# Reshaping a minibinder against an enterococcal PTS EIIB domain

The target is a PTS EIIB type-3 domain-containing protein from Enterococcus devriesei: MKTITYIYSVNARGTILKSSGSGILWNRAKNFQTELIKAFAPDWQVSFISLDTFTNSVPESDVIVFNEMDTPYIPKVIQTKALPISYVEIAKTDIAGIKQRVEAFYQAQ

The starting design is a helical minibinder of 82 residues: SREEIERMVRRYQERFEEIERNESEEEAPAYIYMVALRLEEQFGEEEAREIAELVTNERMRRILRDLIDGDTTIEELLDALQ

The predicted pose of the binder on its target:
Amino acid sequence: MKTITYIYSVNARGTILKSSGSGILWNRAKNFQTELIKAFAPDWQVSFISLDTFTNSVPESDVIVFNEMDTPYIPKVIQTKALPISYVEIAKTDIAGIKQRVEAFYQAQ
Amino acid sequence: SREEIERMVRRYQERFEEIERNESEEEAPAYIYMVALRLEEQFGEEEAREIAELVTNERMRRILRDLIDGDTTIEELLDALQ
């Protein structure tokens, strides 16, 4: 079983207090995560995390993916091992395209 | 804090204006959608709506408001490009 860590958000400097998400777009994002898990199963196990930039550990999964929006905040040690997913891919819910890119990225390692 | 929120909004607006200059038609609405989603995730629907009003770029502010209120969808914004 192969593993993916999906960094869905980055908490830079620890300065923004999180609250419970709500609203139409947050619900759409939860549906996106569910569909991503379904599309990768059973060969891949997907874990979703919020990365705290005060923590220096590198996720120990076979593939790391992150939202392109977060590129400036992702530590370089993680970026060298990770695949950025574009806002367009996410907005279009191009799950098949994302899966193809992850598999190509994995094979090239 | 209010100052941190205002700094965040300025960063988002500056990035959006940079994307617009690059003339990427799909990238601009996709980016605004991601900003709206981040606001809802971090602050919830009601506060996200209030924070969106801090954006001074008229088009960005209007699209954020419409997305958060459900008056438009990302699908409608992308379909309008075709």

On the target, M69, Y87, V88, I90 and A91 form a hydrophobic patch, bordered by acidic E68 and D70 and basic R28 and K92. The site also takes in a loop running through I16, K18 and S22 into a helix at I24–W26. The binder lays its second helix across this surface, with support from helices 1, 3 and 5.

All structures and effects on binding here are computed estimates, not measurements. The starting design is our first lead.

## 1. A30W and M34I

These edits are predicted to compromise affinity. In helix 2, A30 rests against target Y87 and V88, whereas tryptophan lies against A91 and K92. Isoleucine keeps the partners of M34 and adds target A91. The salt bridge from binder E26 to target K92 disappears, perhaps crowded out by the indole.

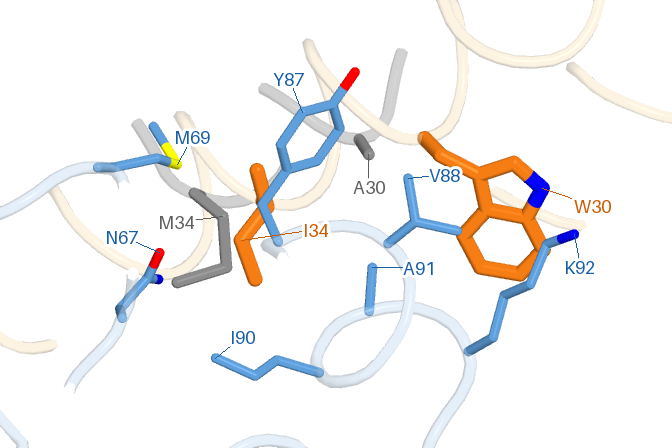
M34I and A30W near target M69, Y87 and K92, with old side chains gray, new ones orange and target residues blue. Each close-up shows one of several predicted models, with close polar atoms joined by dashes; the discussion ignores those that don't recur across predictions.

## 2. Y31F and Q42D

The predicted outcome is a gain of affinity. Without its hydroxyl, ring 31 still meets target M69 and Y87. Further along helix 2, aspartate preserves a backbone hydrogen bond to target S19 and adds a salt bridge to K18. That charge pair is a plausible cause, though neither edit is tested alone. This mutant becomes the current lead.

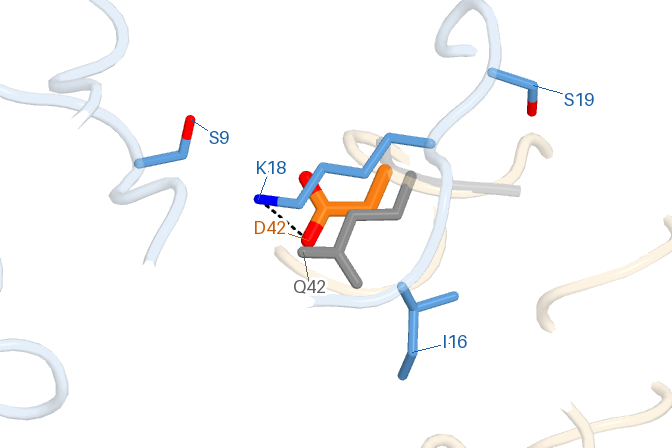
Q42D beside target I16, K18 and S19.

## 3. R38Q and F43E

With these edits, the modelled binder engages the target far worse than the current lead does. R38 pairs with target D70, hydrogen-bonds to the Y8 backbone and lies against S9 and M69; the shorter, neutral glutamine holds none of these. Glutamate at 43 gives up phenylalanine's hydrophobic contact with target I16.

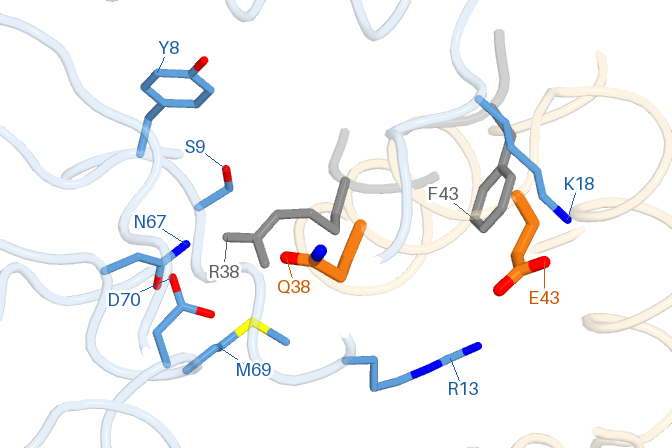
R38Q and F43E with target Y8, K18, M69 and D70.

## 4. D42V and E75Q

In the computed complex, this mutant binds far less favorably than the current lead. Valine touches target I16 but cannot pair with K18, and glutamine in helix 5 loses the salt bridge to target R28. Removing acids that face basic residues probably explains the drop.

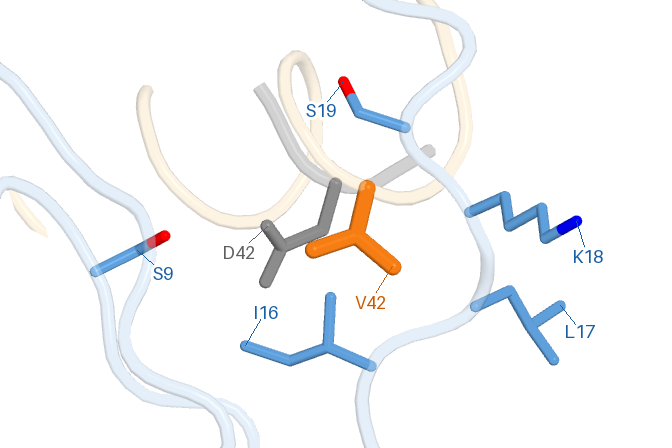
D42V beside target I16, K18 and S19.

## 5. Y12L and R15S

Against the current lead, these helix 1 edits are predicted to make a much poorer binder. Residue 12 moves from target M69 to L17, and serine loses arginine's hydrogen bond to target Y87. Binder D42 also releases target K18 and S19, suggesting that the disturbance spreads to helix 2.

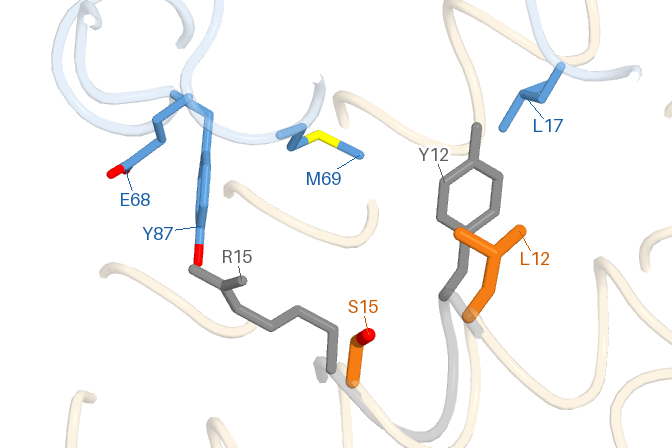
R15S and Y12L with target L17, M69 and Y87.

## 6. V35I and F43Q

This mutant is expected to underperform the current lead. Residue 35 only grazes target M69 in either form. Glutamine at 43 loses the contact with target I16, as glutamate did, and binder D42 parts from target K18. The loop seems to prefer a hydrophobic partner at 43.

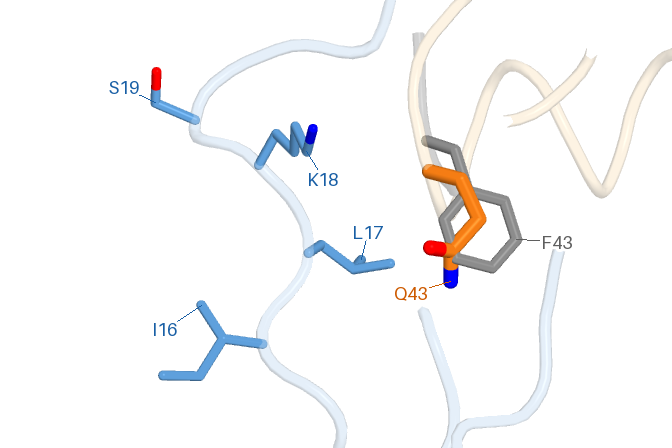
F43Q near target I16, L17 and K18.

## 7. Y33R and I68V

These edits severely compromise predicted affinity. Y33 hydrogen-bonds to target R28 and leans on A91, while I68 in helix 4 only brushes target I24 and L25. The mutant cannot be placed reliably on the target, so repulsion between the new arginine and target R28 is only a guess.

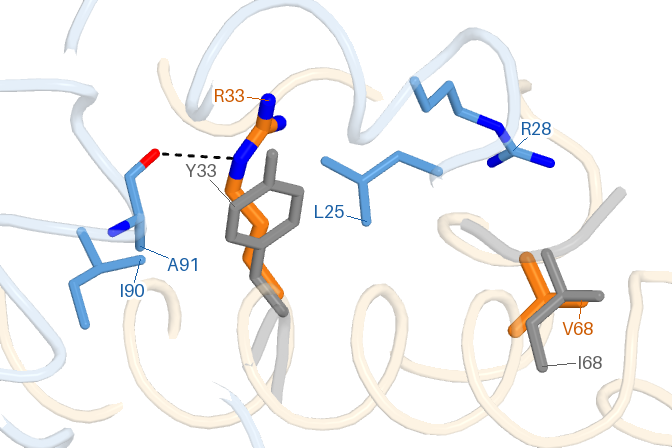
Y33R and I68V with target L25, R28 and A91.

## 8. R15Q and Y33L

The prediction is a large loss of affinity. Leucine keeps tyrosine's contact with target A91 but has no hydroxyl to offer R28. Glutamine at 15 drops the hydrogen bond to target Y87. Either missing polar contact could be responsible.

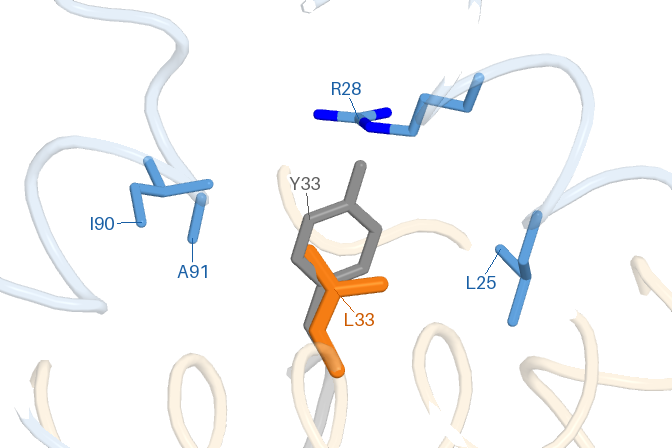
Y33L beside target R28, I90 and A91.

## 9. R38F and E40A

With this pair in place, modelled binding is far worse than for the current lead. Phenylalanine reaches target S9 and A12 but cannot pair with D70. E40 hydrogen-bonds to the backbone of target I24, L25 and W26, where a carboxylate suits the exposed amides of a helix's first turn. Alanine stays near target L25 and W26 and bonds through its own backbone, but cannot supply that cap.

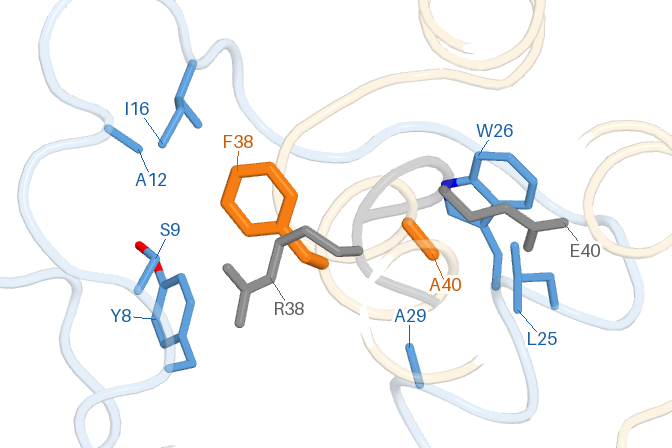
E40A and R38F with target S9, A12, L25 and W26.

## 10. Y12I and E27L

This mutant is computed to bind less favorably than the current lead. Leucine removes an acid close to target E68 and touches Y87, which looks helpful. However, residue 12 loses target M69, and binder R15 loses its hydrogen bond to target Y87. Those losses may outweigh any electrostatic relief.

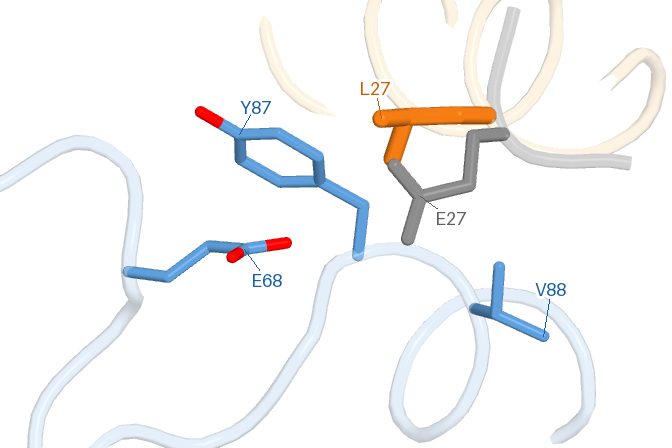
E27L near target E68, Y87 and V88.

## 11. Y33E and E40V

These edits are predicted to leave a poorer binder than the current lead. Glutamate at 33 forms a salt bridge with target R28 but leaves A91. Valine cannot cap the target helix at I24–W26, and binder D42 separates from target K18. The new charge pair apparently does not cover these costs.

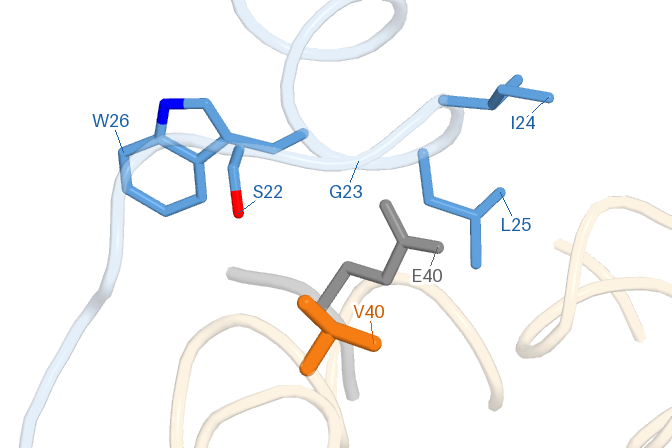
E40V beside target I24, L25 and W26.

## 12. E4A and P29V

The binder carrying these edits outperforms the current lead in predicted binding. Alanine in helix 1 gives up a contact with target I16, and residue 29 has no stable target partner before or after. The contacts do not explain the gain, though replacing proline might help helix 2 settle. Both edits are carried forward.

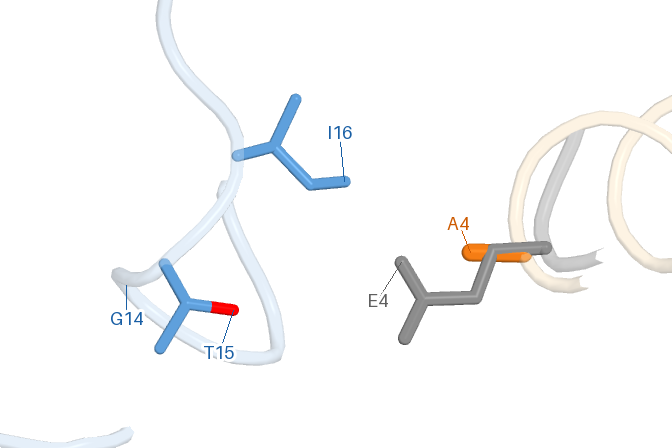
E4A near target G14, T15 and I16.

## 13. E26V and L37I

These edits leave predicted affinity about the same. Valine stays against target V88 without the salt bridge to K92, and isoleucine meets target L25 as leucine did. New contacts from binder R15 to target M69 and P72 may offset the loss. The current lead is retained.

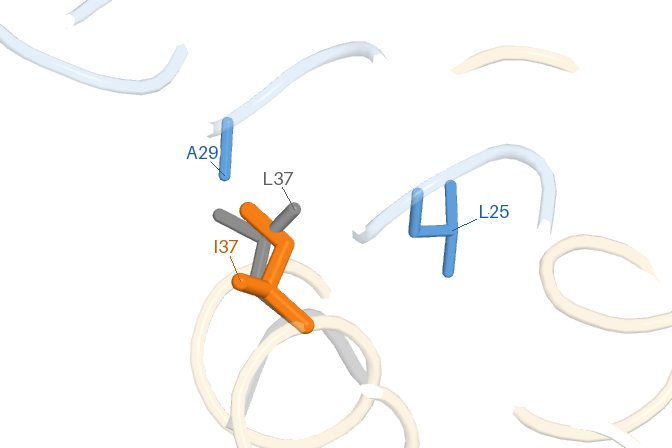
L37I beside target L25 and A29.

## 14. E41A and D42N

Here the predicted outcome is a loss of affinity. Alanine touches target W26 and gains a backbone bond to G21, but forfeits the hydrogen bond to W26 and the salt bridge to K30. Asparagine trades target K18 and S19 for the I16 backbone. Since it is nearly aspartate's shape, charge may matter here.

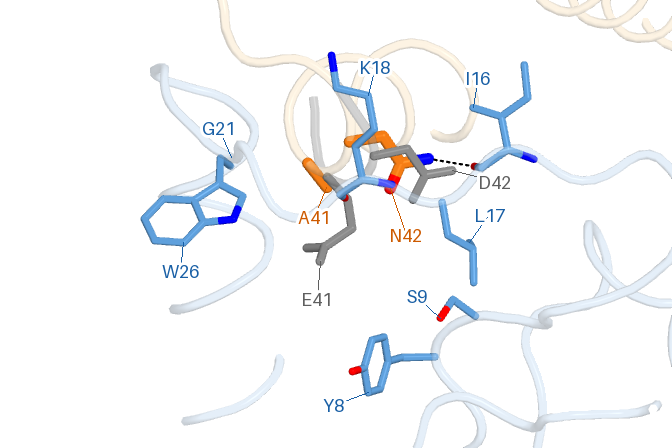
E41A and D42N with target I16, K18, G21 and W26.

## 15. E26Q and F31L

With these edits, the target is expected to be engaged less well than by the current lead. Glutamine turns the salt bridge with target K92 into a hydrogen bond, and leucine keeps target Y87 but loses M69. Because the E26V mutant tolerates losing that charge, the missing ring is the likelier cause.

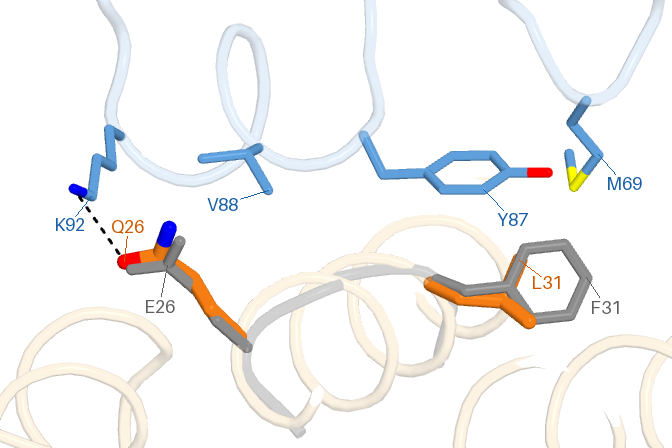
E26Q and F31L with target M69, Y87 and K92.

## 16. D42H and E45Q

In the modelled complex, this mutant binds less favorably than the current lead. Residue 45 in helix 3 holds target S22 through its backbone, and glutamine preserves that. Histidine leaves target K18 and S19 for L17, so suspicion again falls on the loss of aspartate.

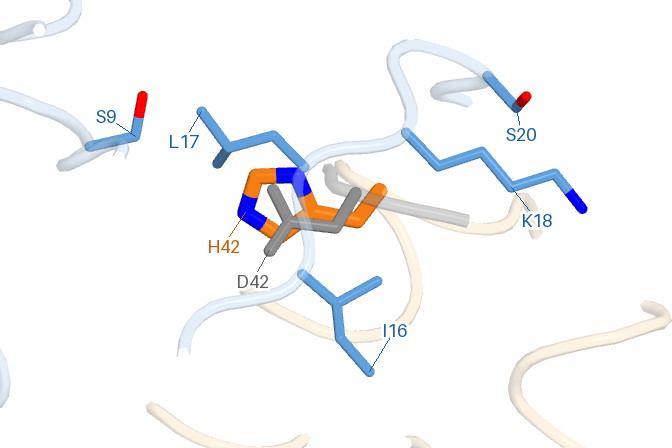
D42H near target I16, L17 and K18.

## 17. E23R and M34A

Against the current lead, these edits are predicted to make a better binder. E23 in helix 1 has no lasting target contact, whereas arginine pairs with target E68, as binder R15 now does too. Alanine surrenders most of methionine's packing against target M69, Y87 and I90, while binder Y33 gains I90. The charge reversal may drive the gain, or the smaller residue may let the helix reseat. Both edits are kept.

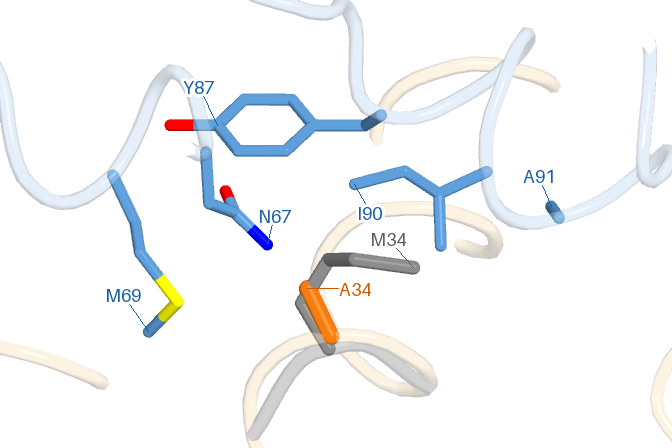
M34A beside target M69, Y87 and I90.

## What this target wants

The best design combines E4A, E23R, P29V, Y31F, M34A and Q42D. Its interface is confidently modelled, and it is predicted to bind far better than the start.

Its sequence is: SREAIERMVRRYQERFEEIERNRSEEEAVAFIYAVALRLEEDFGEEEAREIAELVTNERMRRILRDLIDGDTTIEELLDALQ

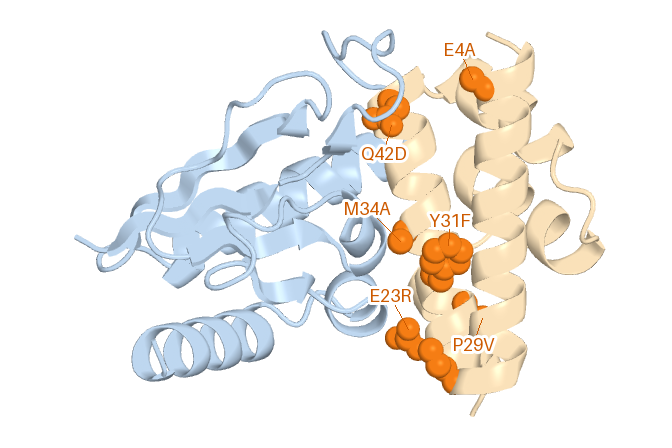
The final complex, with the target pale blue, the binder pale orange and side chains that differ from the start as orange spheres.

Since the edits come in pairs, preferences at single positions are inferences. The predictions favor a helix 2 that offers R38 to target D70, E40 to the backbone of target I24–W26, and Y33 to both target R28 and the hydrophobic patch. They also favor acids at binder 41 and 42, although their partners shift: in the final complex E41 pairs with target K18, while D42 hydrogen-bonds to target S9. Around the rim, the favored charges are complementary, with binder R15 and R23 facing target E68, and binder E75 facing target R28.

Aromatic residues appear preferred at binder 12, 31 and 43, against target M69, Y87 and I16 respectively. Alanine suffices at binder 30 and 34, and positions 26 and 37 show some tolerance. The predictions argue against bulk at 30, a polar replacement for F43, shortening R15 or R38, replacing Y33, and removing the carboxylate at 40 or 42.